# Substitutions in a minibinder against a TPM domain-containing protein

The target is a TPM domain-containing protein from the Bacteroidota/Chlorobiota group.

Target sequence: MKYLSALPLIIILVFSSNSYSQNLFPNTFEDCNTERFALEMDTTTAKIADSKLISIITTGLDQENLENVNGIMALQVIVELDGSSCLLSYDNRLNIEGFGSKLKTEIDKNLKWLEQSKKVAAIVSIRIQDGLIEFKRLGMGGDKGIHELQN

Starting binder: SELEALIERLRRYILFWLEEGIPFSEGEKFPEYEGGDDEEEWRAFLREYLAIMDRHAERVEAEHGPGIVRPYLDA

A model of the two together, with the target as the first chain:
């Protein structure tokens, strides 16, 4: 008697992250709700005290201190109507790495903006040089294109 | 893909601005974006946005020197 063993064909359909993306930056996260958000154009919609923004972001860098940290980092943060944050993407041009998971957690759990009437992506850049921190809010619009917004 | 190239080109313009601080002033009004999860909507926005940025980049180089923007775009 010849046996015919049909091995079960296990078709594992691995869906990579959906290819649809509104990310601006190369380090991405897939857990944000990207439906119907605006890019901030000429004015900030999302409001927060400078000290809170800086504190949350620097805690997310997972460093004892920033004295030897240099460079630029840019963040794309989805800001919901209730002021909650979801880090959608970031571009790390700092001289440190490996903090992305902590940065994501700190932003999503602790970065709370004022409640707003419009869901937006806030674009925040941080420059660190010789222990000094400068952050900027970026606008995408008007007749200027990419430019600094005033808080 | 086209979408990946469009996003990368926009990122390079943002990097230029972050590093150089030279504004793109005067000219066309940039499109606004408030979209859903529609890839074609995002792609159309990027195409229009980048067409305007490309024209302004030529002006920036005319005013501040040839080759000040180009290295960001070609890398």
């Amino acid at each position: 008697m010849k046996y015919l063993s049909a091995l079960p064909l296990i078709i594992i359909l691995v869906f990579s992250s959906n290819s649809y993306s509104q990310n601006l930056f190369p380090n991405t996260f897939e857990d944000c709700n990207t439906e119907r958000f605006a890019l901030e154009m000429d004015t900030t919609t999302a409001k927060i005290a400078d000290s809170k923004l800086i504190s949350i972001i620097t805690t997310g860098l997972d460093q004892e201190n920033l004295e030897n940290v240099n460079g630029i980092m840019a963040l794309q943060v989805i800001v919901e109507l209730d002021g909650s944050s979801c880090l959608l993407s970031y571009d790390n041009r700092l001289n440190i790495e490996g903090f992305g998971s902590k940065l994501k957690t700190e932003i999503d759990k602790n970065l709370k903006w004022l409640e707003q009437s419009k869901k937006v992506a806030a674009i925040v850049s941080i420059r660190i040089q010789d222990g000094l921190i400068e952050f900027k809010r970026l606008g995408m619009g008007g007749d200027k294109g990419i430019h600094e917004l005033q808080n | 893909s086209e979408l990946e190239a469009l996003i990368e080109r926009l990122r390079r313009y943002i990097l230029f601005w972050l590093e150089e601080g030279i504004p793109f002033s005067e000219g066309e009004k940039f499109p606004e974006y408030e979209g859903g999860d529609d890839e074609e909507e995002w792609r159309a926005f990027l195409r229009e946005y980048l067409a305007i940025m490309d024209r302004h980049a030529e002006r920036v180089e005319a005013e501040h020197g040839p080759g000040i923007v180009r290295p960001y775009l070609d890398a």

All structures and binding outcomes here are computational estimates, and none has been measured.

## The binder's first helix and loop

How is the thermodynamic favourability of binding affected by valine in place of the binder's Ile7 and tyrosine in place of Phe30?

It is predicted to go up, and this design becomes the reference, the best so far, on which later steps build. Val7 rests against target Leu24, which isoleucine only grazed. Tyr30 keeps the backbone hydrogen bond to target Gly142 and trades contact with Gly141 for Asp143. Either substitution could be responsible.

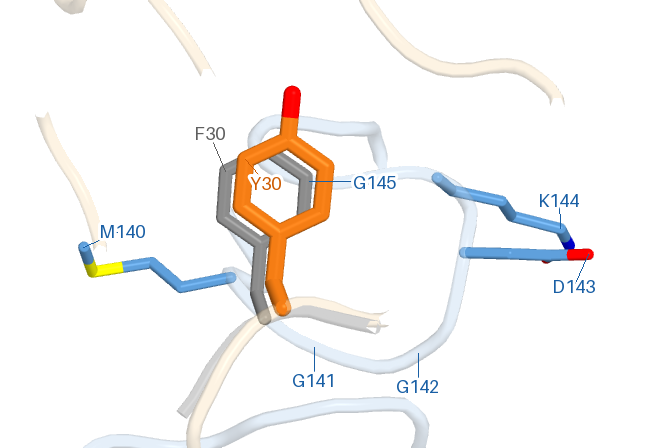
Tyrosine (orange) in place of Phe30 (gray), beside target residues Met140 to Gly145 (blue). Here and below, any dashes link polar atoms that lie close in one sampled model; the discussion ignores those that don't recur across predictions.

Does aspartate in place of both Gly35 and Glu39 strengthen, weaken or preserve binding?

It preserves it, by this estimate, and the reference stands. Asp35 loses a backbone hydrogen bond to target Phe37, but binder Gly36 gains one to target Arg36, perhaps compensating. Asp39 exchanges packing against target Tyr20 for a hydrogen bond to Ser21.

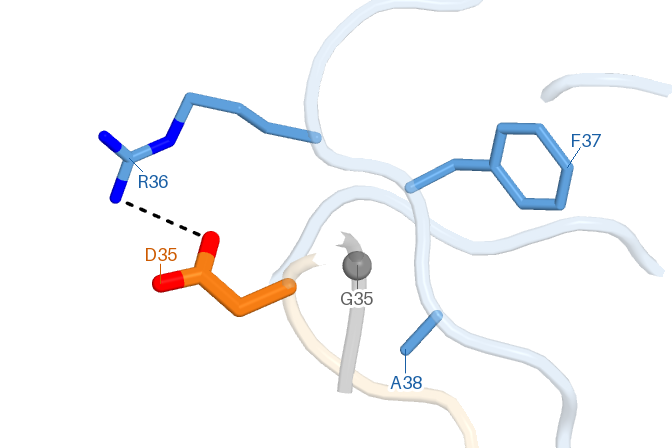
Aspartate in place of Gly35, beside target Arg36, Phe37 and Ala38.

Does binding get worse or better with tyrosine in place of Leu10 and leucine in place of Trp17?

Far worse, the prediction says. In the reference, Leu10 meets target Met140, and Trp17 covers target Lys136, Leu138 and Ile146 to Glu148. The variant cannot be placed reliably on the target, so its contacts offer no explanation.

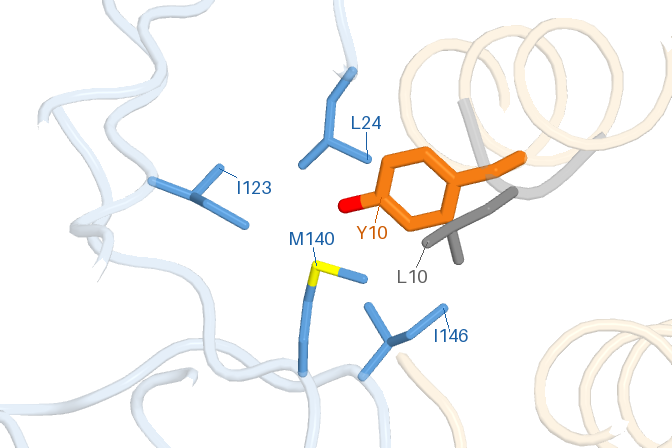
Tyrosine in place of Leu10, with target Leu24, Ile123, Met140 and Ile146.

How is the favourability of binding affected by tryptophan in place of Leu15 and serine in place of Pro71?

It goes up in the model, and both enter the reference. Where leucine met only target Arg93, Trp15 also reaches Ile72 and hydrogen-bonds to Asp91. Position 71 makes no lasting contact, so the broad ring with its hydrogen-bond donor is the likelier cause, though it is not tested alone.

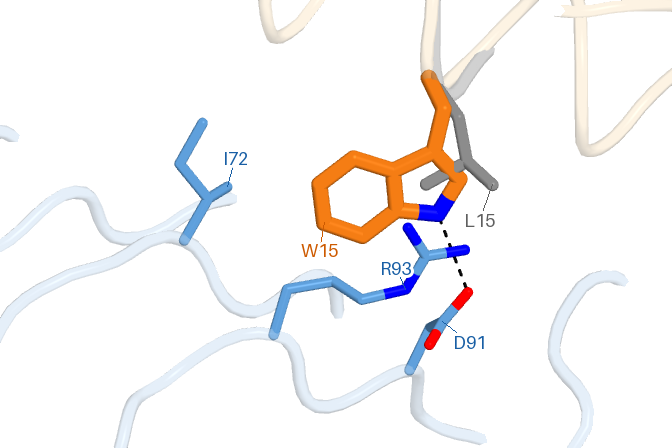
Tryptophan in place of Leu15, beside target Ile72, Asp91 and Arg93.

## Binder position 17 and the interface rim

Do valine in place of Trp17 and aspartate in place of Glu32 strengthen, weaken or preserve binding?

They preserve it, by this estimate, and neither is kept. Val17 retains only target Ile146, and Asp32 just brushes target Met41. New packing by binder Ile14 and Leu18, against target Ile146 and Leu138 respectively, may offset the missing ring.

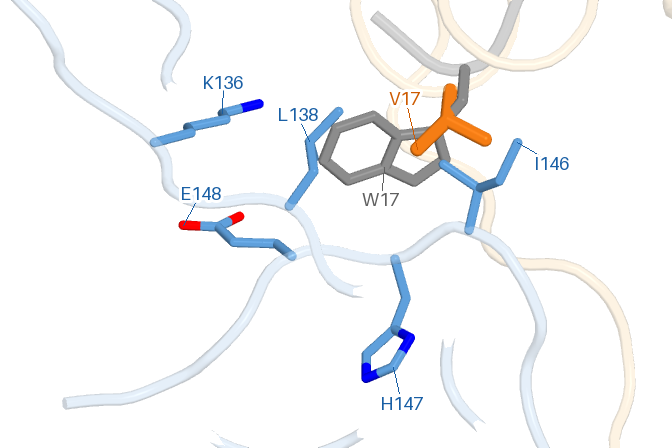
Valine in place of Trp17, with target Lys136, Leu138 and Ile146 to Glu148.

Is binding worse or better with arginine in place of Glu26 and glutamine in place of Glu41?

Most likely neither, as modelled, so the reference stays. Position 26 only skims target Asp143 with either charge, which may be why reversing it achieves little. Gln41 loses a marginal contact with target Arg36.

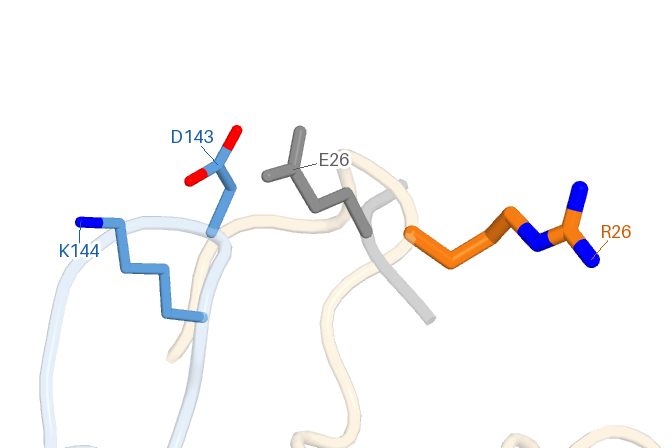
Arginine in place of Glu26, near target Asp143 and Lys144.

What happens to the favourability of binding with phenylalanine in place of Trp17 and arginine in place of Ile52?

It is predicted to be about the same, and the reference holds. The smaller ring keeps all of tryptophan's target partners except Lys136, apparently enough coverage. Position 52 has no stable contact either way.

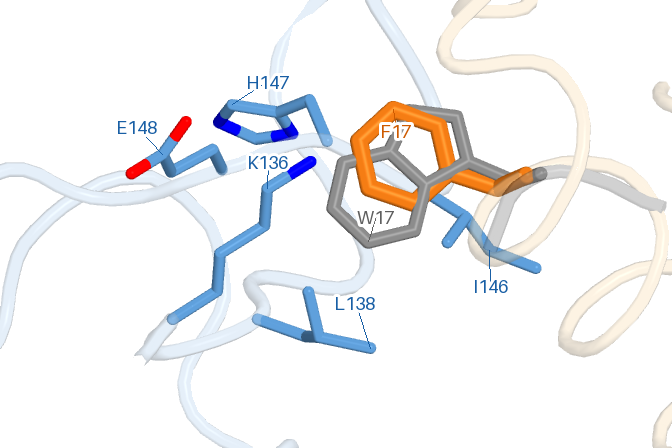
Phenylalanine in place of Trp17, with target Lys136, Leu138 and Ile146 to Glu148.

## The binder's loop and its flanking helices

Is binding strengthened, weakened or preserved by glutamate in place of both Trp15 and Lys29, with alanine in place of Gly35?

Greatly weakened, by this estimate. Glu15 forms a salt bridge with target Arg93, but gives up the ring's packing and hydrogen bond and brings negative charge near target Asp91. That seems the main cost, since position 29 stays peripheral and Ala35 keeps its backbone hydrogen bonds.

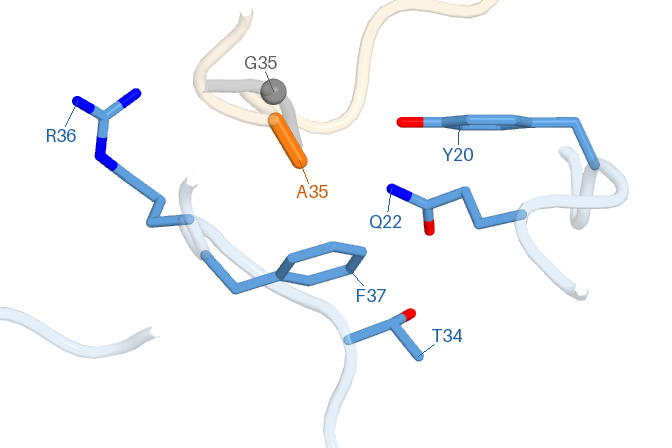
Alanine in place of Gly35, with target Gln22, Arg36 and Phe37.

Does binding get worse or better with proline in place of Lys29 and aspartate in place of Gly35?

Neither is the expectation, and the reference is unchanged. Pro29, like lysine, hardly meets target Gly142 and Asp143. Asp35 loses backbone hydrogen bonds to target Arg36 and Phe37, suggesting that these are dispensable at this position.

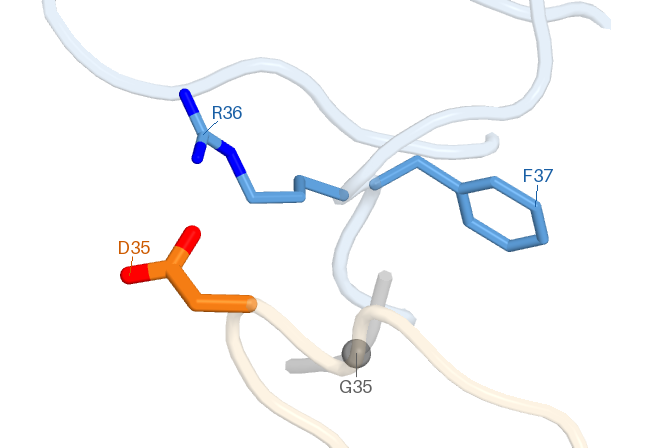
Aspartate in place of Gly35 near target Arg36 and Phe37, with the old binder overlaid on the new pose.

How does the favourability of binding respond to phenylalanine in place of Tyr13 and tyrosine in place of Lys29?

It is essentially unaffected in the model, so neither is retained. Position 13 still only grazes target Ile146. Tyr29 lies more fully against target Gly142 and Asp143, but binder Gly36 loses its hydrogen bond to target Gln22, possibly cancelling any gain.

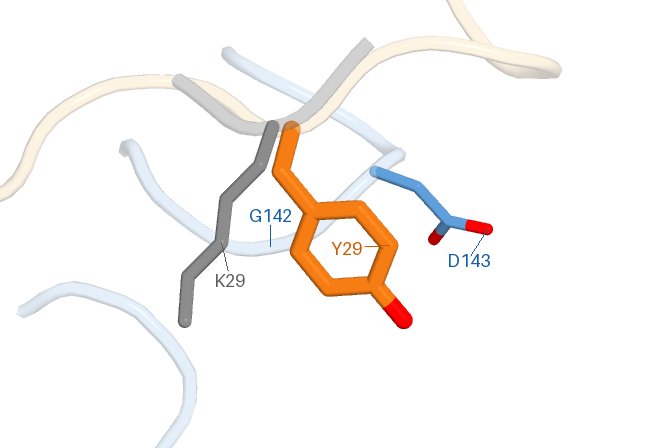
Tyrosine in place of Lys29, beside target Gly142 and Asp143.

Do valine in place of Leu3, aspartate in place of Glu32 and leucine in place of Met53 strengthen, weaken or preserve binding?

They strengthen it, by this estimate, and all three join the reference. Position 3 moves from target Tyr20 to Ser21, while Asp32 and Leu53 keep their target partners, Met41 and Ile146. The benefit may be indirect: binder Glu34 gains a salt bridge to target Lys118, and binder Tyr49 settles against target Ile146.

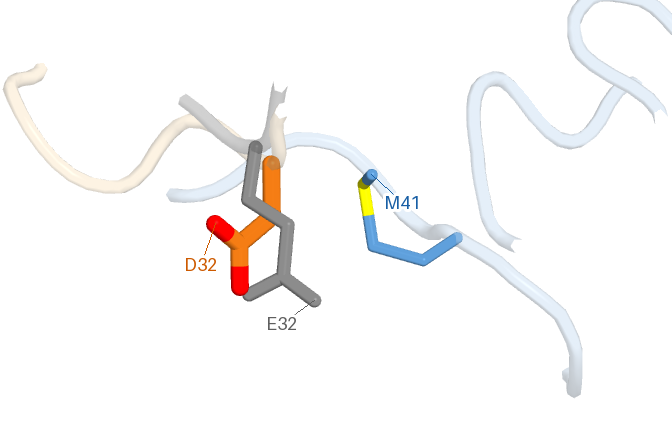
Aspartate in place of Glu32, beside target Met41.

Is binding worse or better with aspartate in place of Gly27 and arginine in place of Tyr49?

Worse, according to the prediction. Asp27 loses glycine's backbone hydrogen bond to target Asp143. Arg49 holds on to target Met140 but loses tyrosine's packing and hydrogen bond with Ile146. Either loss could matter.

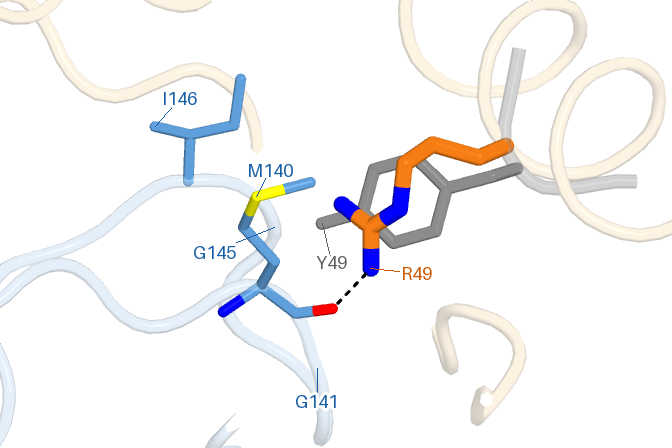
Arginine in place of Tyr49, with target Met140 and Ile146.

How is the favourability of binding affected by leucine in place of Tyr30 and arginine in place of Tyr33?

It is computed to go down sharply. Leu30 keeps its backbone hydrogen bond but no longer covers target Gly141 and Lys144. Arg33 abandons both packing and backbone pairing with target Leu39, bonding to the Phe37 backbone instead. One or both rings probably help seat the loop.

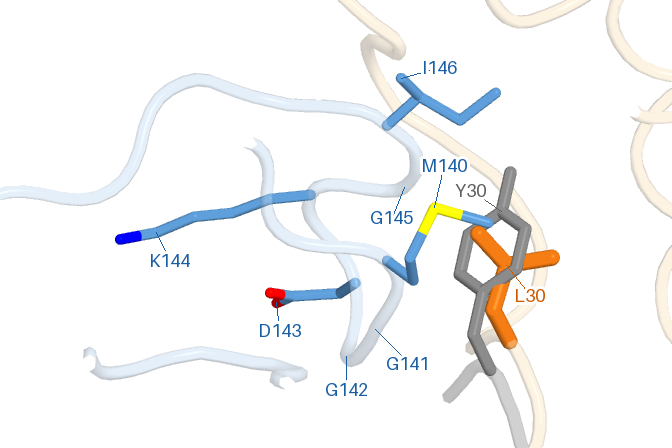
Leucine in place of Tyr30, beside target Met140 to Ile146.

Do leucine in place of Val3, proline in place of Gly35 and aspartate in place of Gly36 strengthen, weaken or preserve binding?

They weaken it, by this estimate. Leu3 still meets target Ser21. Pro35 gains a backbone hydrogen bond to target Arg36, but Asp36 loses the one to Phe37, and binder Asp32 slips off target Met41. The loop may need glycine's flexibility at 36.

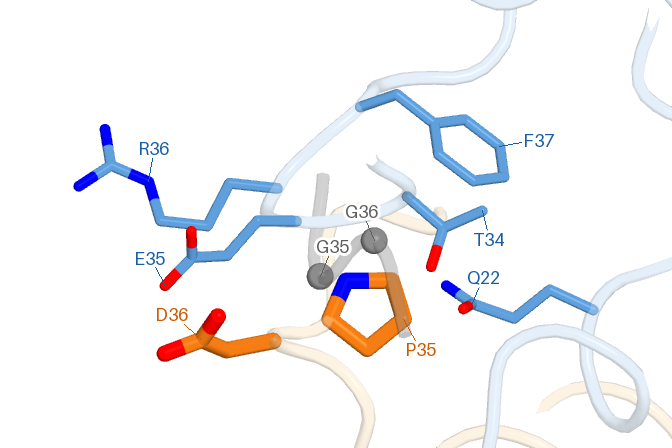
Proline and aspartate in place of Gly35 and Gly36, beside target Thr34 to Phe37.

Does binding get worse or better with proline in place of Ser25, phenylalanine in place of Tyr30 and arginine in place of His56?

Most likely neither, as computed, and the reference remains. Phe30 keeps the backbone bond to target Gly142 and similar packing, so the hydroxyl appears optional. Pro25 stays marginal, and Arg56 adds a hydrogen bond to the backbone of target Asp143 without evident net benefit.

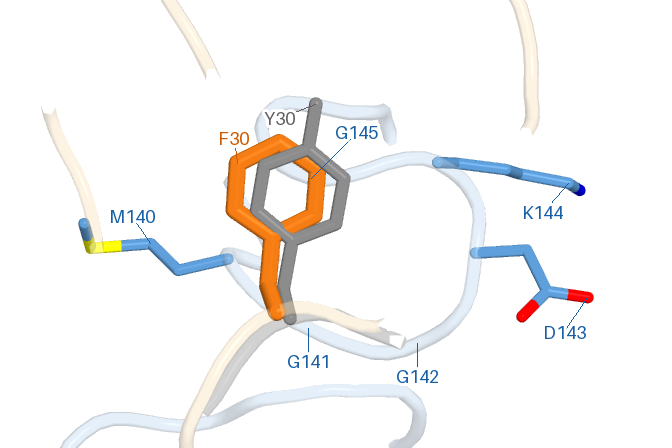
Phenylalanine in place of Tyr30, beside target Met140 to Gly145.

## The nonpolar surface around target Ile146

What becomes of the favourability of binding with tyrosine in place of Glu26 and isoleucine in place of Leu53?

It is expected to stay about level, so this step is not kept. Tyr26 remains at the fringe of target Asp143. Ile53 draws back from target Ile146, perhaps balanced by new loop contacts with target Asp143 and Gln22.

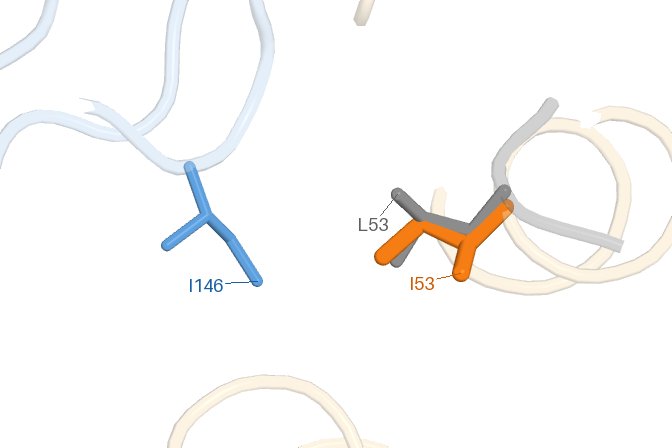
Isoleucine in place of Leu53, near target Ile146.

Does phenylalanine in place of both Leu10 and Ile14 strengthen, weaken or preserve binding?

It weakens it greatly, by this estimate. The rings keep the old contacts and add target Leu24, Ala74, Ile123 and Ile146. Yet the binder shifts, and its Asp32 and Tyr49 lose their packing against target Met41 and Ile146. The added bulk probably does not fit the original arrangement.

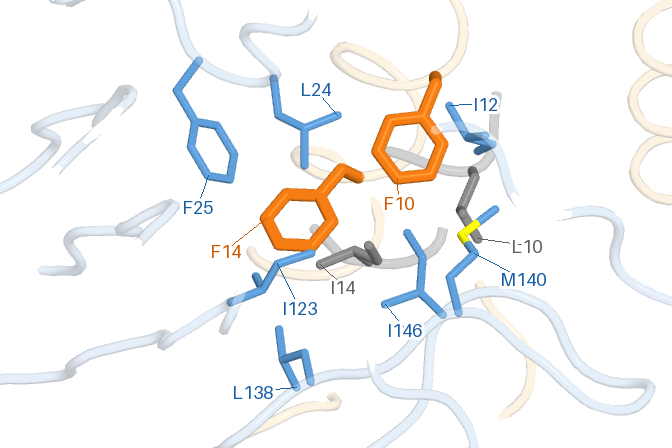
Phenylalanine in place of Leu10 and Ile14, with target Leu24, Phe25, Leu138, Met140 and Ile146.

## The whole interface

The best design carries Val3, Val7, Trp15, Tyr30, Asp32, Leu53 and Ser71, and is predicted to bind far better than the start.

Final binder: SEVEALVERLRRYIWFWLEEGIPFSEGEKYPDYEGGDDEEEWRAFLREYLAILDRHAERVEAEHGPGIVRSYLDA

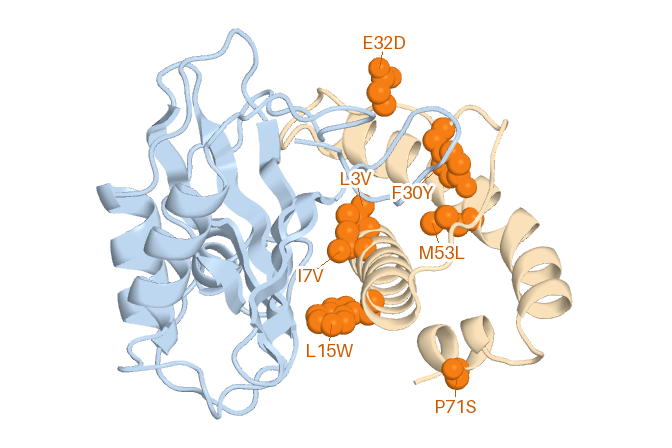
The final complex, with the target pale blue, the binder pale orange and the substituted side chains as orange spheres.

What does this target want from a binder?

On the first helix, the predictions favour moderately sized aliphatic side chains at 10 and 14, facing target Met140, Phe25 and Leu138, and tryptophan at 15, against target Ile72, Asp91 and Arg93. Position 17 appears more forgiving, as variants with phenylalanine or valine hold level.

In the loop, they favour aromatic residues at 30 and 33, whose backbones pair with target Gly142 and Leu39, glycines at 27 and 36, and an acidic residue at 34 near target Lys118. On the second helix, they favour Tyr49 spanning target Met140 and Ile146, with a nonpolar neighbour at 53.

They disfavour enlarging 10 and 14 together, placing negative charge beside target Asp91, and putting arginine in place of binder Tyr33 or Tyr49. Because every step combines substitutions, these preferences for individual positions remain inferences.